# Side-chain requirements for a nanobody against a bacterial 4Fe-4S Mo/W bis-MGD-type domain-containing protein

A loop proline, flanked by valines and backbone groups available for hydrogen bonding, distinguishes this site on a bacterial 4Fe-4S Mo/W bis-MGD-type domain-containing protein. All structures and binding effects described here are computed and would need experiments to confirm them.

Target sequence: MEKRDLTCIGCPLGCQITVTMENGEVTDVKGNTCPRGDKYAREEVTNPTRVVTSIVKVEGGNLAAVSVKTKDVIPKGKIFDILDEIKPVVVKAPVKIGDVIVPNVAGTGVDVIATKNIQAV

Starting nanobody: DVQLQESGGGLVQAGGSLRLSCAASGSTSDLNFQGWWRQAPGKEREFVARINRNGKTSLADSVKGRFTISIDSAENTLALQMNRLKPEDTAVYYCFAIRGRQYWGQGTQVTVSS

The predicted pose of the binder on its target:
């Protein structure tokens, strides 16, 4: 029997959740106050996902770098692959929020997008 | 800026092949990615393939093993070789380029009959 403690990110309450596992399978979830918390806890222990943030060099802009993120969650095990694909990218200003910087990053089906406007100089 | 023009679309029987080309006017040396996406009627656009400035490619799972993306730097053209085509590959194919912002072509129709 194995227990994992999580803080739910599925709603604003931030419930403290305990997941009980046997032989790699979830047998109980306690501490959630809504169905979203139960679903989140089960998925987190079996198939964790994350949003990845990073920075990308900018040429010709009023700033030398722009913040970026994955548009949606990606499998946690892909984080290093994603960062490796972002690393060599150099964008030219201007950059607008929402611009696709890396399409289909690391084969995830998720785009990396800019999160800040950068003006050209 | 970059202007993009697709060619090579058409009607093909299932199991057949097509080669799409995308001619780029303007400088392409500072592009981070070039690639293809597609859109079937009534569906959201779907990523197909990209190639970065170092020649590293990425393809959607639905087309891996059947499609190949390449660049002919001498002619400044992007190509998509599509083999073993299926009816579900029917779509308008758009080439794209990314410098910071994305640039899109006008699209070329590919129709795969069963």
């Amino acid at each position: 029997m194995e227990k994992r403690d999580l803080t739910c990110i599925g709603c604003p309450l931030g419930c403290q959740i305990t997941v009980t596992m046997e032989n790699g399978e979830v047998t109980d979830v306690k501490g959630n106050t809504c169905p979203r918390g139960d679903k989140y806890a089960r998925e987190e222990v079996t198939n964790p996902t994350r949003v990845v943030t990073s920075i990308v060099k900018v040429e010709g802009g009023n700033l030398a770098a722009v913040s970026v993120k994955t548009k949606d969650v990606i499998p946690k095990g892909k984080i290093f692959d994603i960062l490796d694909e972002i690393k060599p990218v150099v964008v030219k200003a201007p950059v607008k929020i929402g611009d696709v910087i890396v399409p289909n990053v690391a084969g995830t089906g998720v785009d990396v997008i800019a999160t800040k406007n950068i003006q050209a100089v | 800026d970059v202007q993009l023009q697709e060619s090579g679309g058409g009607l093909v029987q299932a199991g057949g092949s097509l080669r799409l080309s995308c001619a780029a006017s303007g400088s392409t040396s500072d592009l981070n990615f070039q690639g293809w996406w597609r859109q079937a009627p009534g569906k959201e656009r779907e990523f197909v393939a990209r190639i970065n400035r170092n020649g590293k490619t990425s393809l959607a799972d639905s087309v891996k093993g059947r499609f190949t993306i390449s660049i002919d730097s001498a002619e400044n053209t992007l190509a998509l070789q599509m083999n073993r085509l299926k009816p579900e590959d029917t779509a308008v194919y758009y080439c794209f380029a990314i410098r910071g912002r994305q640039y899109w072509g006008q699209g070329t129709q590919v129709t795969v009959s069963s």

Numbering is sequential along each chain, without an antibody scheme. Initially, the binder's Phe33, Phe47, Arg50, Phe96 and Ile98 surround that proline, target Pro103. Binder Arg50 and Asp30 form salt bridges with target Glu85 and Lys92, respectively. Each design makes replacements in the binder and is compared with the reference, the best design so far.

## 1. S58Q + R99D + R101T

This design ranks level with the starting nanobody, which remains the reference. In CDR3, Arg99 only packs against target Lys92, whereas aspartate adds a salt bridge and a backbone-to-backbone hydrogen bond. Gln58 reaches target Gly107, and Thr101 loses the arginine's light contact with target Asp99. The added contacts bring no net predicted gain.

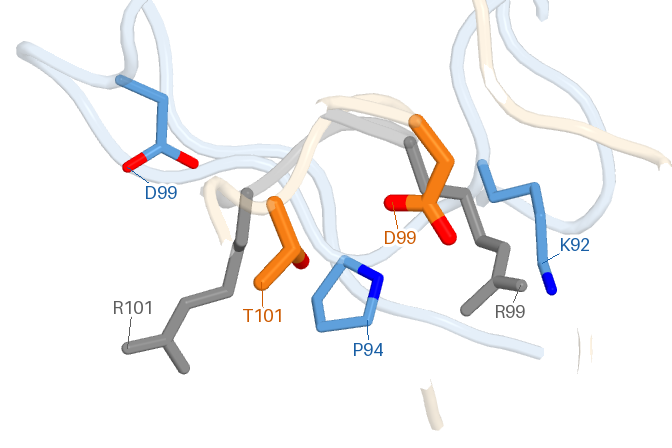
R99D and R101T beside target Lys92, Pro94 and Asp99, with old side chains gray, new ones orange and target residues blue. Here and below, any dashes link polar atoms that lie close in one sampled model; only those that persist from model to model count as bonds in the text.

## 2. R50K + F96M + R99D

Predicted affinity increases, and this design becomes the reference. In CDR2, Lys50 keeps the arginine's salt bridge to target Glu85 and its hydrogen bonds to the Pro103 and Asn104 backbone, but no longer packs on the proline. Met96 takes over the phenylalanine's contact with Pro103, where binder Trp37 also replaces Phe47 as a partner. Binder Phe33 gains contact with Glu85, and binder Asp99 forms a backbone hydrogen bond with Lys92. Slimmer side chains may fit the proline better, although no single replacement can be credited.

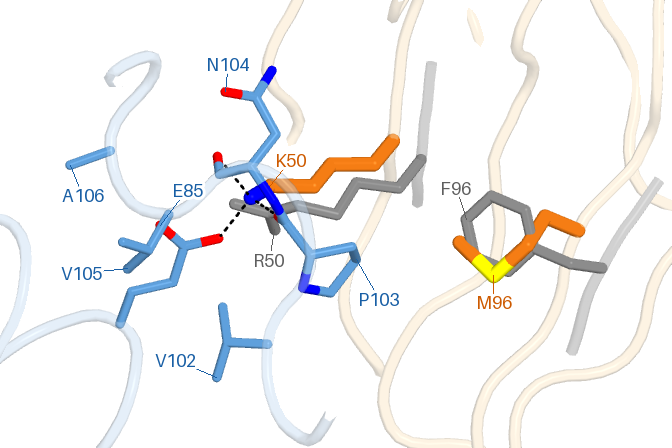
R50K and F96M near target Glu85, Pro103 and Asn104.

## 3. R101T

This design scores far below the reference. Binder Arg101 only grazes target Asp99, and threonine yields no reliable binding mode. Lost charge attraction may contribute, but design 1 accommodates the same replacement, so the effect appears to depend on context.

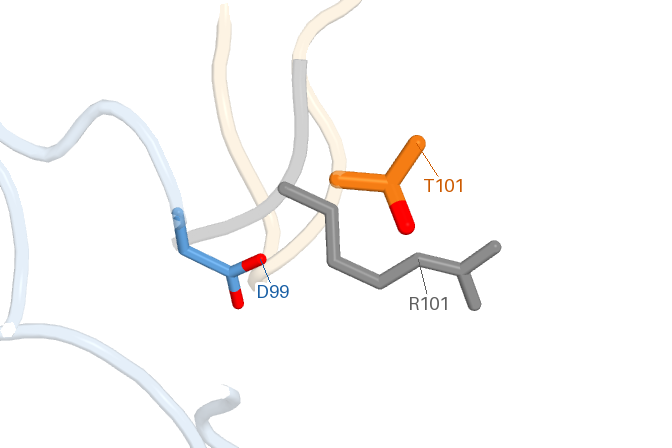
R101T next to target Asp99.

## 4. D30S + K50R + N54K

The predicted effect is negative. In CDR1, Ser30 escapes the aspartate's proximity to the like-charged target Glu59 but gives up the salt bridge to Lys92. Arg50 packs on Pro103 again, while binder Met96 loses that contact and Phe33 loses Glu85. Position 54 brushes target Pro88 both before and after. The lost ion pair and altered packing are both plausible causes.

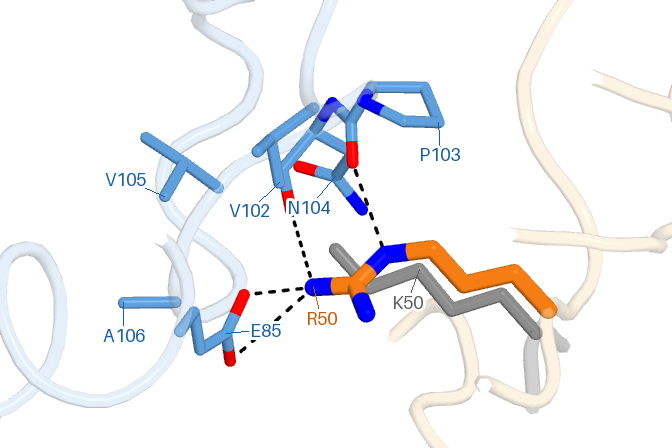
K50R beside target Glu85, Pro103 and Asn104.

## 5. N32S + K50R + D99S

The combination ranks much lower. In the reference, binder Asn32 packs on target Val89 and hydrogen-bonds to the Val90 backbone, Lys50 pairs with Glu85, and Asp99 bonds to the Lys92 backbone. The variant cannot be placed with confidence, leaving it unclear which disturbance matters.

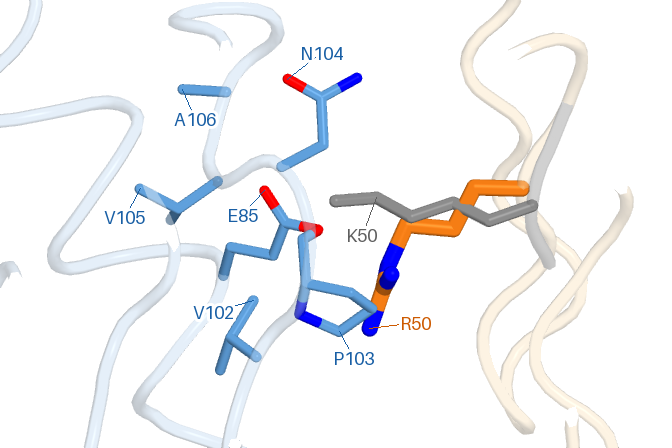
K50R overlaid on the reference pose, near target Glu85, Pro103 and Asn104.

## 6. G100W

Tryptophan is computed to be strongly unfavorable. Binder Gly100 lies lightly against target Val91, Asp99, Val100 and Ile101, and the variant has no dependable pose. An indole ring probably needs more room than this close approach allows.

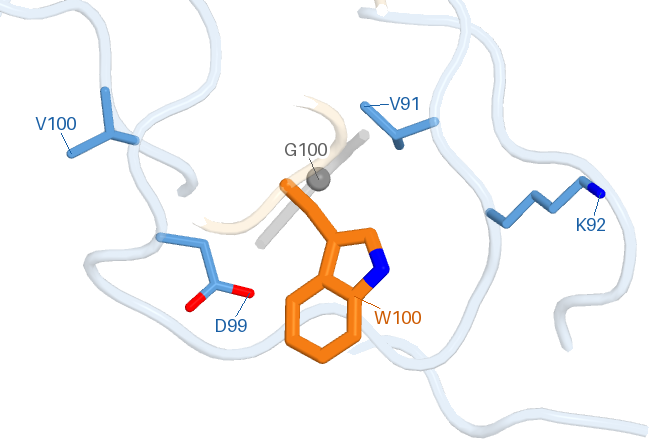
G100W among target Val91, Lys92, Asp99 and Val100.

## 7. F33Y + I98P + Q102H

Predicted affinity decreases sharply, and the binding mode becomes uncertain. Binder Phe33 ordinarily packs on target Glu85, Val89, Val102 and Pro103, Ile98 on Val100 and Pro103, and Gln102 on Val100. Tyrosine brings a hydroxyl to a largely nonpolar patch, proline restricts the CDR3 backbone, and histidine substitutes a ring for a flexible amide. Any of these could be responsible.

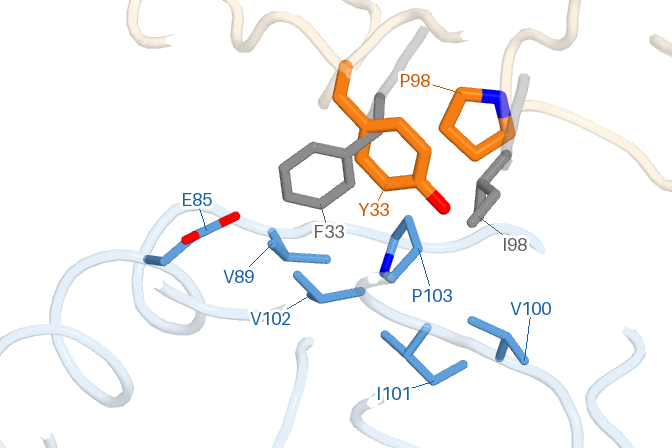
F33Y and I98P facing target Val89, Val100, Val102 and Pro103.

## 8. Q102L

Leucine scores far below the reference. Binder Gln102 packs on target Val100, which might seem to invite a hydrophobic partner, yet no credible complex emerges. That contact does not explain the loss, which may involve the branched shape or the missing amide.

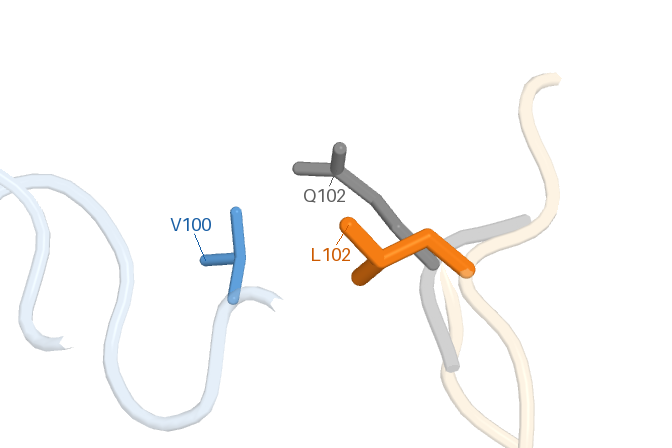
Q102L overlaid on the reference pose beside target Val100.

## 9. N32A + Q34M + S58Q

This design ranks higher and is carried forward as the reference. Ala32 surrenders the asparagine's packing on target Val89 and hydrogen bond to Val90, retaining only light contacts. Binder Arg53 now bonds to the Val90 backbone, so that strand still has a polar partner. Gln58 extends further than serine and grazes target Asn104, Ala106 and Gly107, while Phe33 loses contact with Glu85. Neither glutamine nor methionine at position 34 contacts the target steadily. The individual contributions remain unresolved.

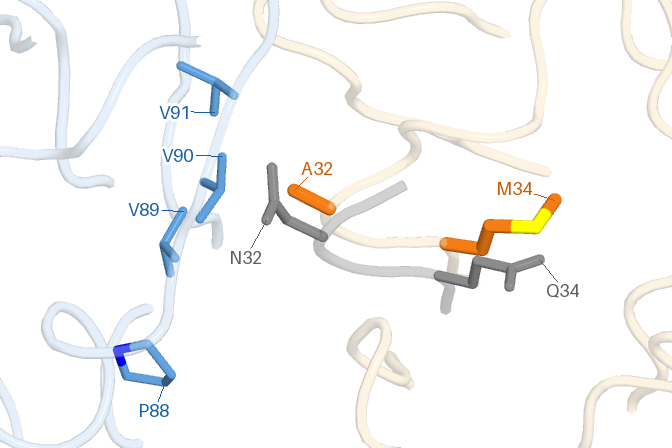
N32A and Q34M with target Pro88, Val89, Val90 and Val91.

## 10. S29D

Predicted affinity is essentially unchanged, and the reference stands. Neither serine nor aspartate at this CDR1 position contacts the target consistently, so the added charge apparently finds no partner.

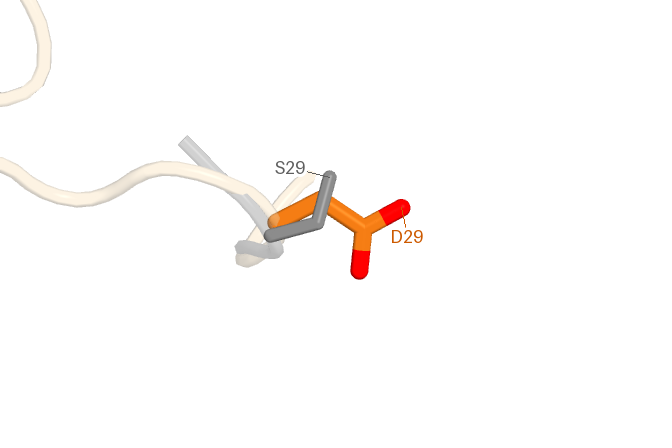
S29D, with no target residue near enough to be drawn.

## 11. S27K + F33H + N54S

The predicted effect is strongly negative, with no trustworthy pose. Binder Ser27 and Asn54 only skim target Lys92 and Pro88, respectively, whereas Phe33 packs on Val89, Val102 and Pro103. The more polar histidine may suit that patch poorly, and Lys27 could repel Lys92.

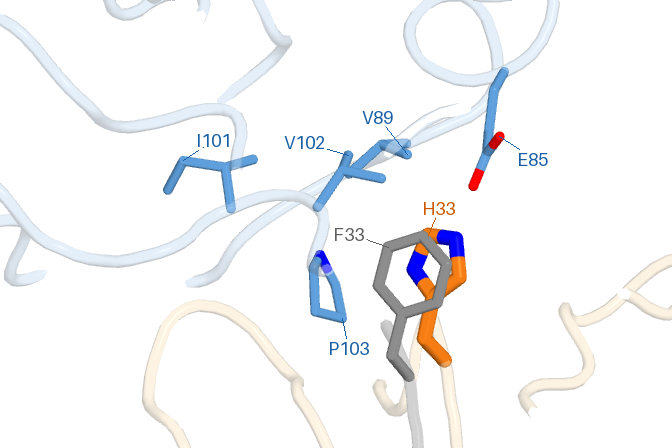
F33H near target Val89, Val102 and Pro103.

## 12. L31F

Phenylalanine scores above the reference, and this design takes its place. Binder residue 31 makes no steady target contact before or after, but neighboring Asp30 no longer lies close to target Glu59. The larger ring may adjust CDR1 and ease that repulsion, an indirect explanation that remains tentative.

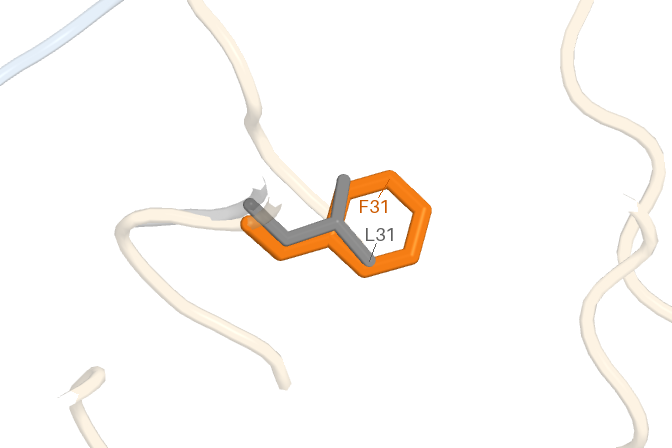
L31F, with no target residue within drawing range.

## 13. A32N + K50R + Q58R

This design ranks far lower and lacks a well-defined pose. It alters the light contact of binder Ala32 with target Val89 to Val91, the polar bonds of Lys50, and the hydrogen bond that Gln58 now makes to the Gly107 backbone. Asn32 and Arg50 coexist in the starting complex, so suspicion falls on Arg58 or on the combination in this background.

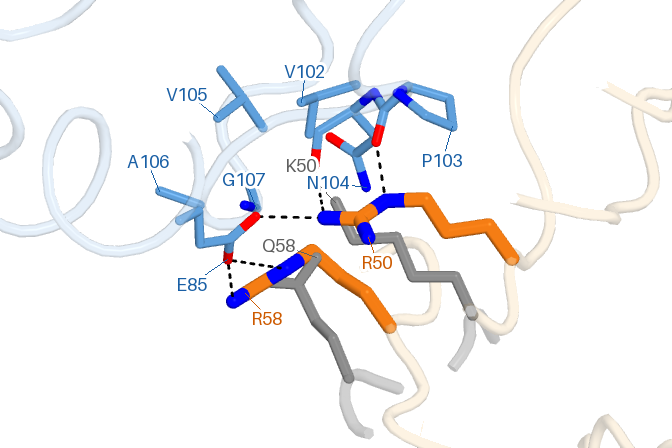
K50R and Q58R along target Glu85, Pro103, Asn104 and Gly107.

## 14. F33R

Predicted affinity decreases steeply. Binder Phe33 covers target Val89, Val102 and Pro103, and with arginine no convincing complex forms. A charged group is probably costly to bury against these nonpolar side chains. This isolated replacement supports a need for hydrophobic packing, consistent with the tyrosine and histidine designs.

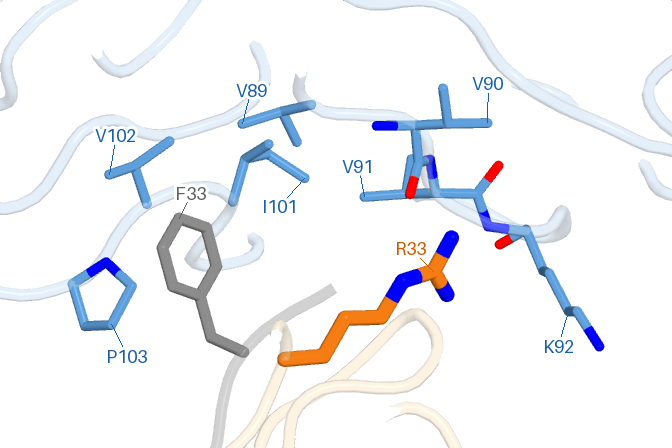
F33R overlaid on the reference pose, among target Val89, Val102 and Pro103.

## 15. N54K

The replacement is computed to be neutral and is not retained. Like asparagine, lysine at binder position 54 merely brushes target Pro88. This tolerance suggests that the decline in design 4 comes from D30S, K50R or both, although the background differs.

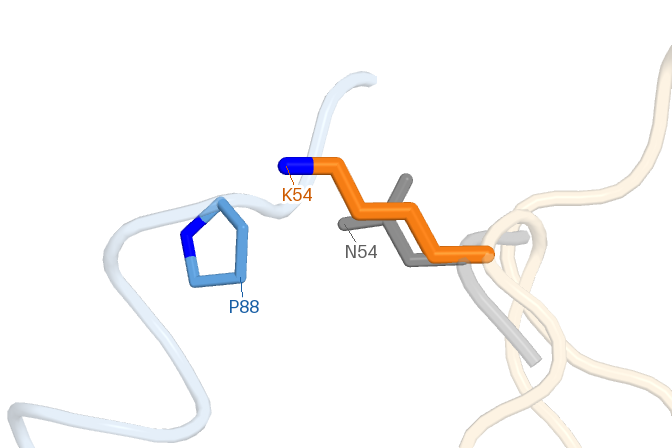
N54K beside target Pro88.

## 16. G100F

The design scores far below the reference, with its placement unresolved. Binder Gly100 sits close to target Val91, Lys92, Pro94 and the stretch from Asp99 to Ile101. As with tryptophan, a ring probably crowds this space or disfavors a backbone conformation accessible to glycine.

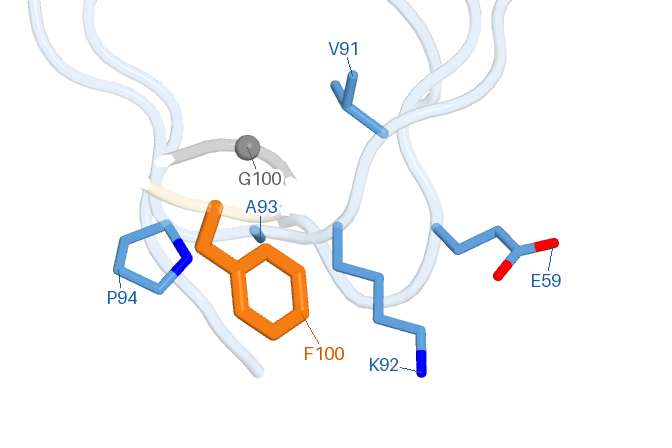
G100F overlaid on the reference pose, near target Val91, Lys92 and Pro94.

## 17. D30N + A32V + R101F

The set is computed to be highly unfavorable and gives no reliable pose. Asn30 lacks the charge for the salt bridge to target Lys92, Val32 adds bulk beside Val89 to Val91, and Phe101 removes a positive charge near target Asp99. Their effects cannot be separated.

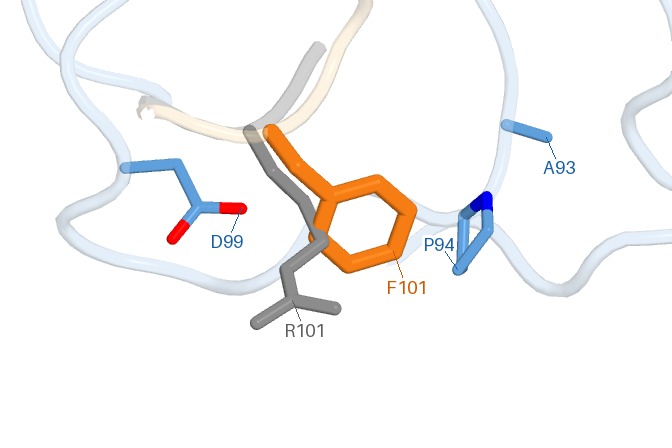
R101F overlaid on the reference pose, beside target Ala93, Pro94 and Asp99.

## The resulting nanobody and its site

Design 12 is the best overall, ranking far above the start with a confidently predicted interface. It carries L31F + N32A + Q34M + R50K + S58Q + F96M + R99D.

Final sequence: DVQLQESGGGLVQAGGSLRLSCAASGSTSDFAFMGWWRQAPGKEREFVAKINRNGKTQLADSVKGRFTISIDSAENTLALQMNRLKPEDTAVYYCMAIDGRQYWGQGTQVTVSS

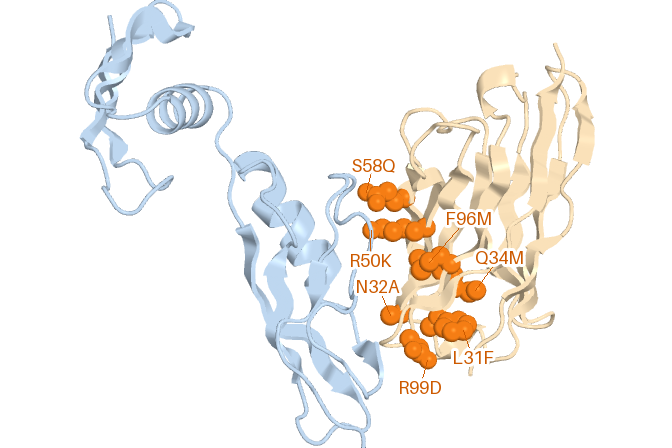
The final complex, with the target pale blue, the binder pale orange and side chains that differ from the start as orange spheres.

The predictions favor a hydrophobic enclosure for target Pro103, built from binder Phe33, Trp37, Met96 and Ile98, with Phe33 also covering Val89 and Val102. Around it they favor complementary charges: binder Lys50 against Glu85 and Asp30 against Lys92. Binder Lys50, Arg53, Gln58 and Asp99 supply hydrogen bonds to the target backbone, while Phe47 and Gln102 pack on Asn104 and Val100. Within CDR1, the best design pairs a small Ala32 with Phe31, whose benefit appears indirect.

The clearest predicted liabilities in the binder are arginine at position 33, aromatic rings in place of Gly100, leucine at 102 and, depending on context, threonine at 101. Removing the charge of Asp30 or restoring Arg50 also looks risky, although both are tested only in combinations. Peripheral positions 29 and 54 accept a charge without predicted benefit.